Q: How does a small helical binder cover a site where greasy side chains lie among charged groups and exposed backbone? The target is a bacterial polymerase nucleotidyl transferase domain-containing protein.

Target sequence: MKKTADRASIRKTLKKELPYLRDRYGVKRVALYGSFAKGRQTKASDVDVLVQLEKPIGLDFVELASYLEKALGRRVDLTTADTLRRSLKNPRYKHIAADIRQTLSYV

Starting minibinder: SKEEYVIFKYVDPAASGLLLEKDPKVFEKKKQGLYDFLLKRVKESGEPEKNKKFLDEQIKELSDKYKKLMQ

A model of the two together, with the target as the first chain:
């Protein structure tokens, strides 16, 4: 109940964090997808976040996910634009990836 | 499945750096860090045993790719 973040609050926090994300992790852009992008989130919903990176950051990707969880006070499901692009070309994931692409909401 | 894709979404971006690691000891340490992070999420998922099996498969695939690059 206490951390019932709405879509607007999540977007505001991400926008505030963007300068730091850019400087520390090379994040060019941030988008929401899934329930928060559709406005269908519940108090139990993970925040589905996509980042566009200037270049691969390796294991710093895990640290970035943890940082965003702390900043947003919720579980974060993080992906990258490059992973989405590769997923669209993968028969196993292409339908899920297409749905994500259609629901992207850049901050 | 969505849960499998969640695991893939973390492994795929992390692998780009891991596969470039020149020191096998550092690779193993970093791989363990990724595994521990994802295992925590798997244990909290709705199907922990199924998702753990998939996680183990993904990590094994990463290790196999690394071995090929190092041969």
């Amino acid at each position: 109940m206490k951390k019932t973040a709405d879509r607007a609050s999540i977007r505001k926090t991400l926008k505030k964090e963007l300068p730091y994300l850019r400087d520390r992790y090379g994040v060019k852009r941030v988008a929401l997808y899934g329930s928060f992008a559709k406005g269908r989130q519940t108090k139990a919903s993970d925040v589905d976040v996509l980042v566009q990176l200037e270049k691969p950051i390796g294991l710093d990707f895990v640290e970035l996910a943890s940082y965003l969880e702390k900043a947003l006070g919720r579980r974060v499901d993080l992906t990258t634009a490059d992973t989405l692009r590769r997923s669209l070309k993968n028969p196993r994931y292409k339908h899920i990836a297409a749905d994500i692409r259609q629901t992207l909401s850049y901050v | 499945s969505k849960e499998e894709y969640v695991i893939f979404k973390y492994v795929d971006p992390a692998a780009s750096g891991l596969l470039l690691e020149k020191d096998p000891k550092v690779f193993e340490k970093k791989k363990q860090g990724l595994y521990d992070f994802l295992l925590k999420r798997v244990k909290e998922s709705g199907e922990p045993e199924k998702n753990k099996k998939f996680l183990d498969e993904q990590i094994k695939e990463l290790s196999d790719k690394y071995k090929k690059l190092m041969q």

A: It has to bury the nonpolar patches while leaving polar groups with partners or water. All structures and effects here come from comparing predicted complexes, not from measurement.

Q: If we replace the binder's D with N at position 12, should we expect an improvement?

A: No, expect a decline. D12, in helix 1, hydrogen-bonds to target T83 and forms a salt bridge with target R86. Neutral asparagine keeps only the hydrogen bond, suggesting that the charge matters. The start remains the baseline.

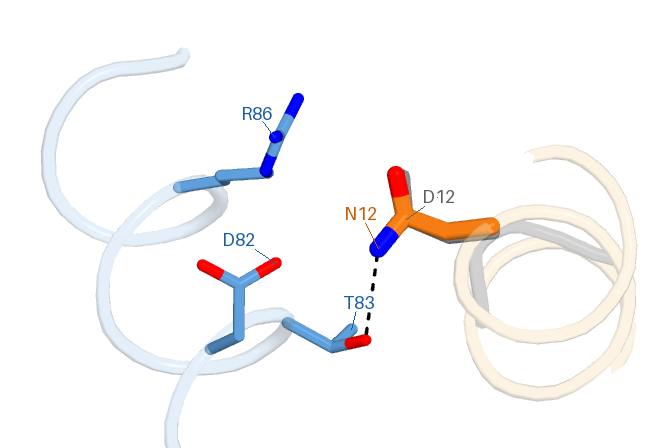
D to N at position 12, with the old side chain gray, the new one orange, and target D82, T83 and R86 blue. These views use one predicted model apiece and draw its polar contacts as dashes; the text counts only contacts that most of the models share.

Q: Does the mutant with S to Y at position 16 retain less affinity than the baseline?

A: No, it is predicted to retain about the same. Both side chains rest against target P56, and the ring finds no additional partner.

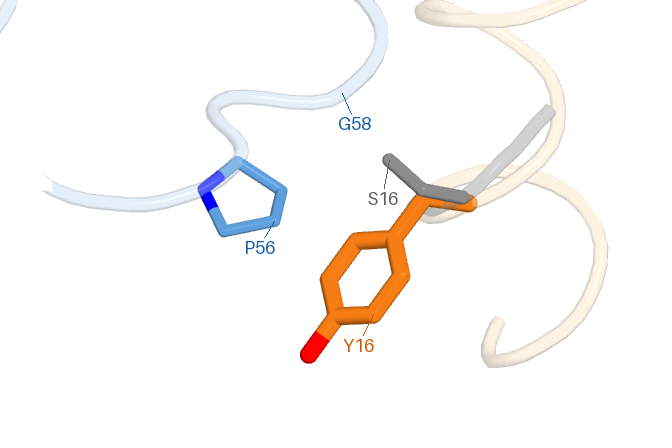
S to Y at position 16, with target P56 and G58.

Q: How does P to A at position 13 affect affinity?

A: Predicted affinity rises greatly, and this becomes the baseline. Alanine keeps proline's contact with target F61 but leaves T80, while binder K9 and S16 gain hydrogen bonds to target T79 and R86, respectively. Proline lacks the backbone NH that a helix uses, so alanine probably lets helix 1 settle better.

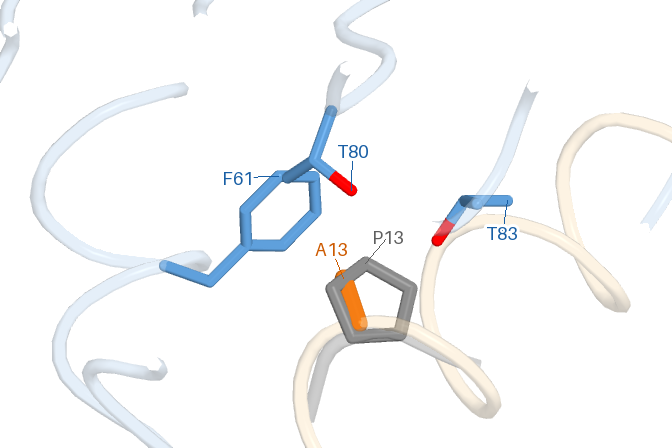
P to A at position 13, with target F61, T80 and T83.

Q: With F to I at position 8 and R to Q at position 41, is binding tightened or loosened?

A: Loosened, by the look of the prediction. I8 still meets target Y93. In helix 2, Q41 gives up arginine's contact with target R75 and its hydrogen bond to the V76 backbone. Binder Y10 also loses its hydrogen bonds to the target backbone at V76 and L78. Neither replacement can be blamed alone.

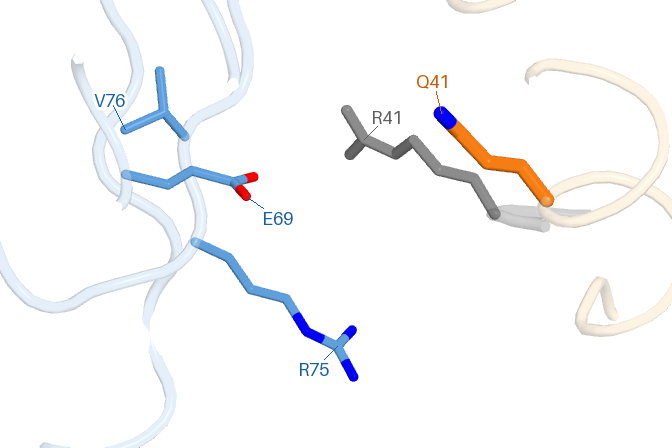
R to Q at position 41, with target E69, R75 and V76.

Q: Should we expect F to I at position 37 to improve the binder?

A: No, expect no meaningful change. Isoleucine covers target V62 as phenylalanine does. Binder Y10 trades target A65 for V62 and loses its backbone hydrogen bonds, apparently at little net cost.

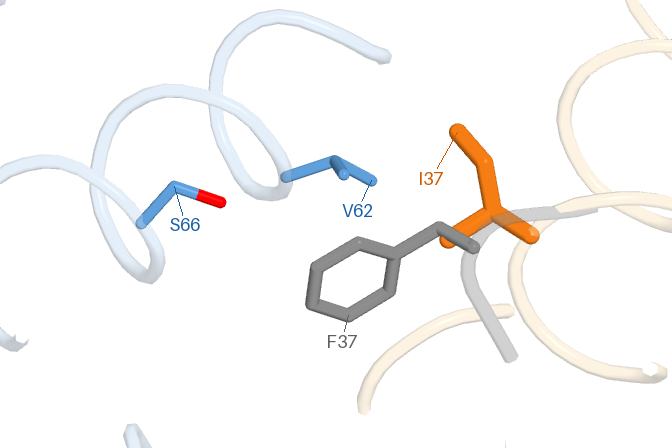
F to I at position 37, with target V62 and S66.

Q: Does pairing L to F at position 18 with F to S at position 54 leave less affinity?

A: No, computed affinity is about the same. L18 only grazes target G58, whereas F18 lies against G58 and L59. In helix 3, S54 drops a faint contact with target R92 and Y93. The effects may cancel, or both may be small.

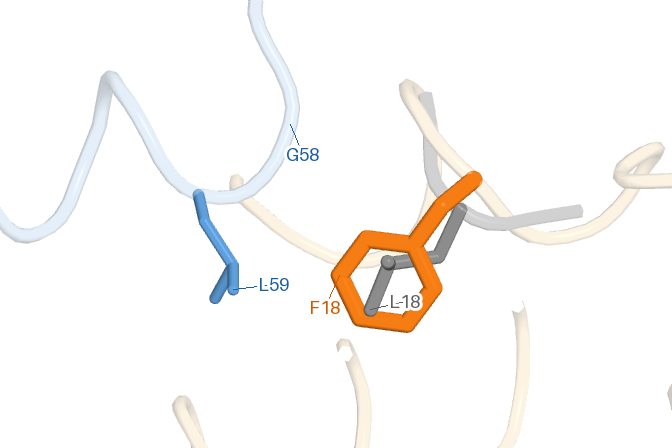
L to F at position 18, with target G58 and L59.

Q: What is the effect of K to L at position 31 plus Q to M at position 58?

A: Predicted affinity decreases. Neither binder position touches the target consistently, before or after. Binder Y10 lets go of target L78, and binder R41 stops leaning on target R75, but the contacts do not explain how these changes arise.

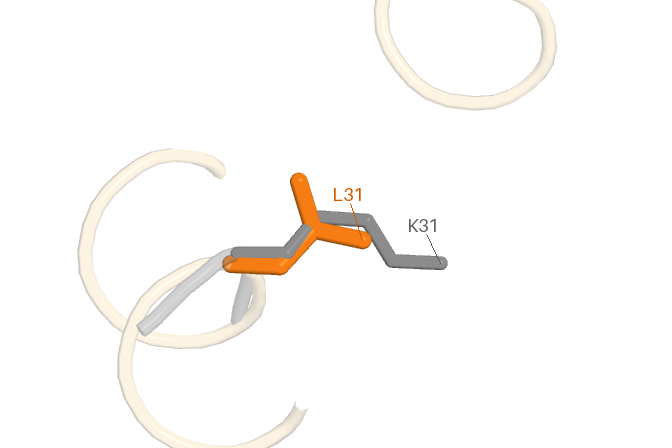
K to L at position 31, with no target residue near enough to draw.

Q: Do Y to F at position 5 and F to I at position 54 tighten or loosen binding?

A: They loosen it, in the model. F5 stays among target S87, Y93 and I96 and also reaches I100, but has no hydroxyl to hydrogen-bond with S87. I54 loses the light touch on target R92 and Y93. The missing hydroxyl is a plausible cause, though the pairing leaves that open.

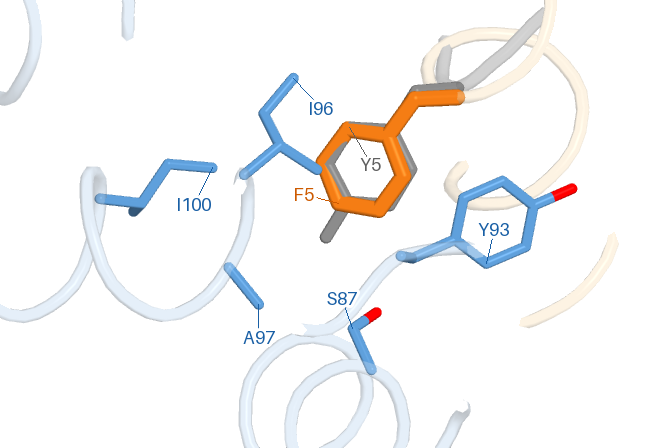
Y to F at position 5, with target S87, Y93, I96 and I100.

Q: If we introduce E to K at position 4 and D to S at position 12, should the binder improve?

A: No, expect a decline. Binder E4 and D12 form salt bridges with target R92 and R86, respectively. Both bridges disappear, and the new side chains hardly reach the target. Acids seem better suited to this arginine-bearing stretch.

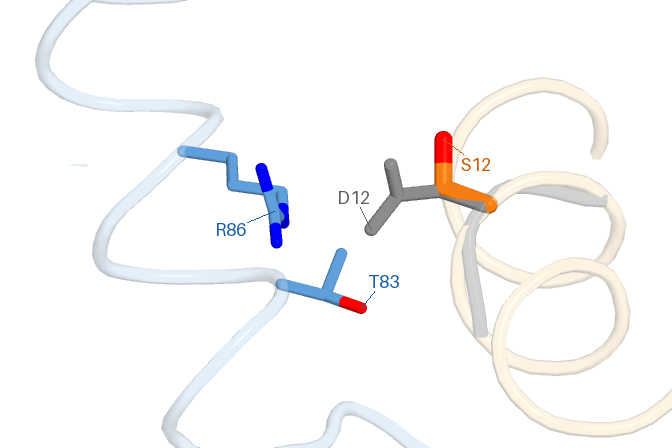
D to S at position 12, with target T83 and R86.

Q: Does K to T at position 9, combined with D to S at position 12, retain less affinity?

A: No, it is predicted to hold about the same. S12 again loses the bridge to target R86. T9 gives up lysine's links to target Y33 and D77, but keeps the T79 hydrogen bond and adds contact with F61. Binder K2 picks up salt bridges with target D48 and D77. These gains may offset the losses.

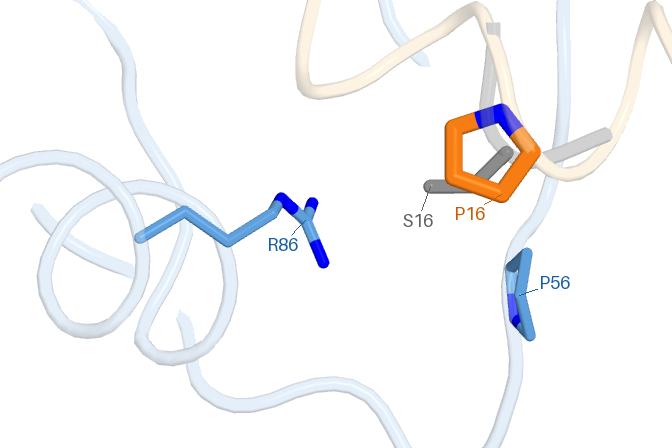
S to P at position 16, with target P56 and R86.

Q: Set against that same baseline, what does S to P at position 16 do to affinity?

A: It has no discernible predicted effect. Proline stays against target P56 but loses serine's hydrogen bond to target R86, which suggests that this bond is dispensable. Neither this mutant nor the pair at positions 9 and 12 is carried forward.

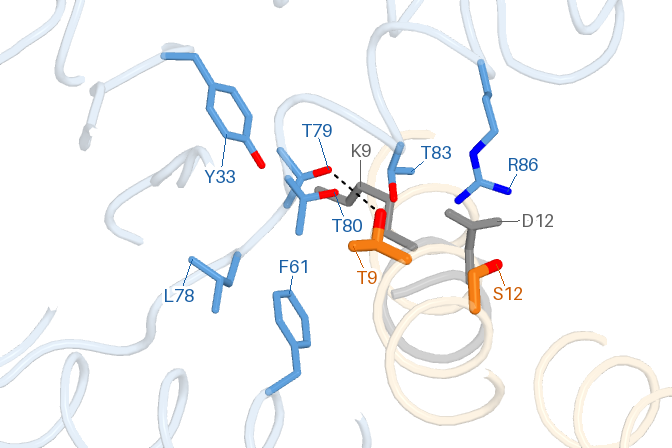
K to T at position 9 and D to S at position 12, with target Y33, F61, T79, T83 and R86.

Q: With G to W at position 17, is binding tightened or loosened?

A: Loosened, according to the prediction. Glycine merely brushes target P56 and G58, while tryptophan spreads over P56 and the stretch from G58 to F61. Binder S16 loses its hydrogen bond to target R86. The ring may crowd a close approach, so more contact need not mean a better fit.

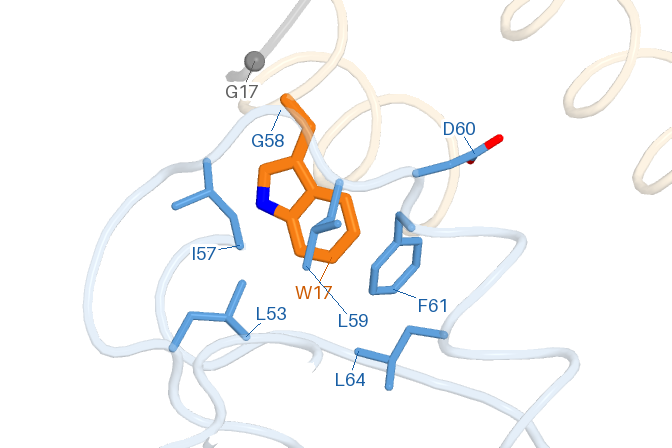
G to W at position 17, with target G58, L59, D60 and F61.

Q: Should we expect A to V at position 14 to improve the binder?

A: Yes, improvement is expected, and this becomes the baseline, with A13 retained. Alanine scarcely reaches target G58, whereas valine sits against G58 and F61. Its added methyl groups probably fill space beside the aromatic ring.

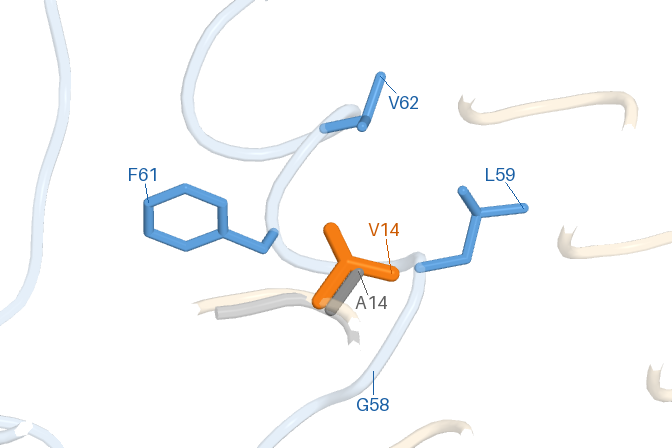
A to V at position 14, with target G58, L59, F61 and V62.

Q: Does the mutant with D to W at position 12 retain less affinity than that baseline?

A: Yes, far less is predicted. Tryptophan lies against target R86 but loses both the salt bridge to it and the hydrogen bond to target T83. Asparagine keeps that hydrogen bond and suffers less, consistent with both interactions contributing, though bulk may also hurt.

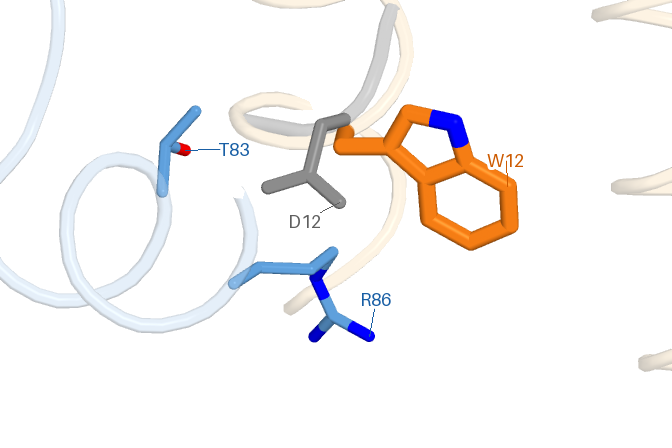
D to W at position 12, with target T83 and R86.

Q: How does F to V at position 37 affect affinity?

A: Computed affinity decreases. Valine still touches target V62, while binder Y10 loses target A65 and its backbone hydrogen bonds. Isoleucine causes the same shift without a penalty, so that cannot be the whole explanation. Valine may simply fill too little space.

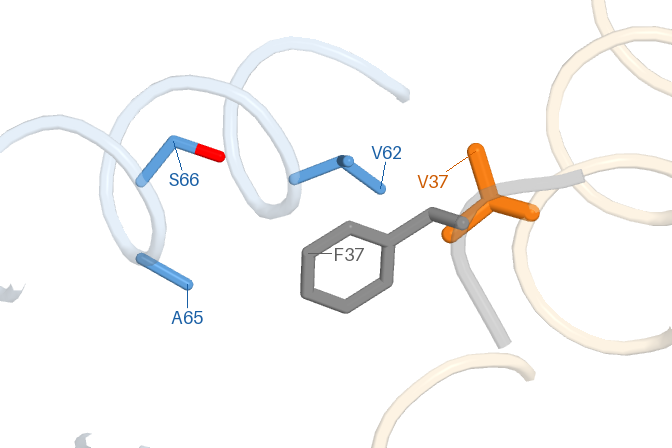
F to V at position 37, with target V62, A65 and S66.

Q: With S to A at position 16 and K to H at position 30, is binding tightened or loosened?

A: Tightened, by the look of the model, and both replacements join the baseline. A16 still meets target P56, H30 takes over lysine's contact with target L59, and binder L18 settles against target G58. Alanine favors helices and histidine offers leucine a flat face, but either replacement could account for the gain.

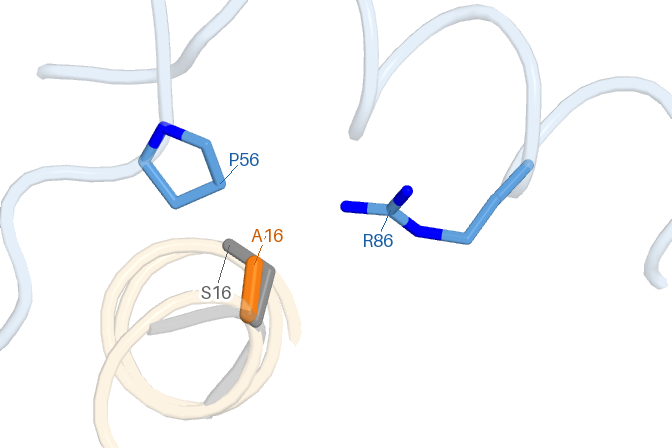
S to A at position 16, with target P56 and R86.

Q: Which design is best overall?

A: The one carrying A13, V14, A16 and H30. It is predicted to bind far better than the start, and its interface is modelled with confidence.

Its sequence: SKEEYVIFKYVDAVAAGLLLEKDPKVFEKHKQGLYDFLLKRVKESGEPEKNKKFLDEQIKELSDKYKKLMQ

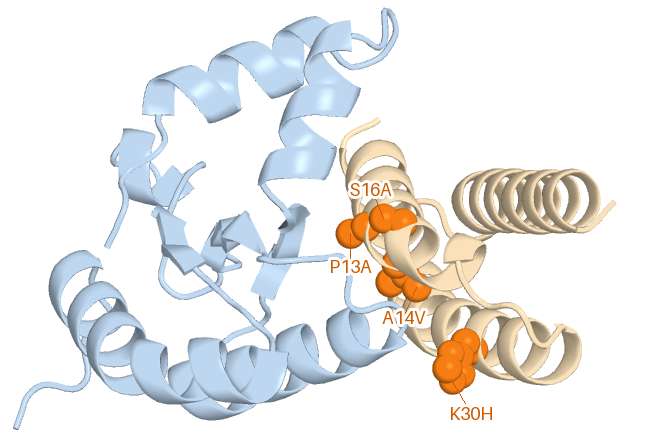
The whole final complex, with the target pale blue, the binder pale orange, and side chains that differ from the start as orange spheres.

Q: What does this target want from a binder?

A: The predictions favor a first helix with compact nonpolar side chains facing target G58 and F61: alanine at position 13 and valine at 14. Binder Y10 joins them, covering target F61, A65 and L78 while hydrogen-bonding to the target backbone. From helix 2, position 37 needs a sizeable hydrophobic residue, phenylalanine or isoleucine, over target V62. Binder position 16 is tolerant, though A16 and H30 are favored as a pair.

Around that core, the predictions favor matched polar partners, most clearly binder D12 with target T83 and R86. Binder E4 with target R92, binder Y5 with target S87, and binder R41 with the target V76 backbone also look worth keeping, although that evidence comes from paired replacements. They disfavor proline at binder position 13, tryptophan at 12 or 17, valine at 37, and removing the charge at 12 without compensating contacts.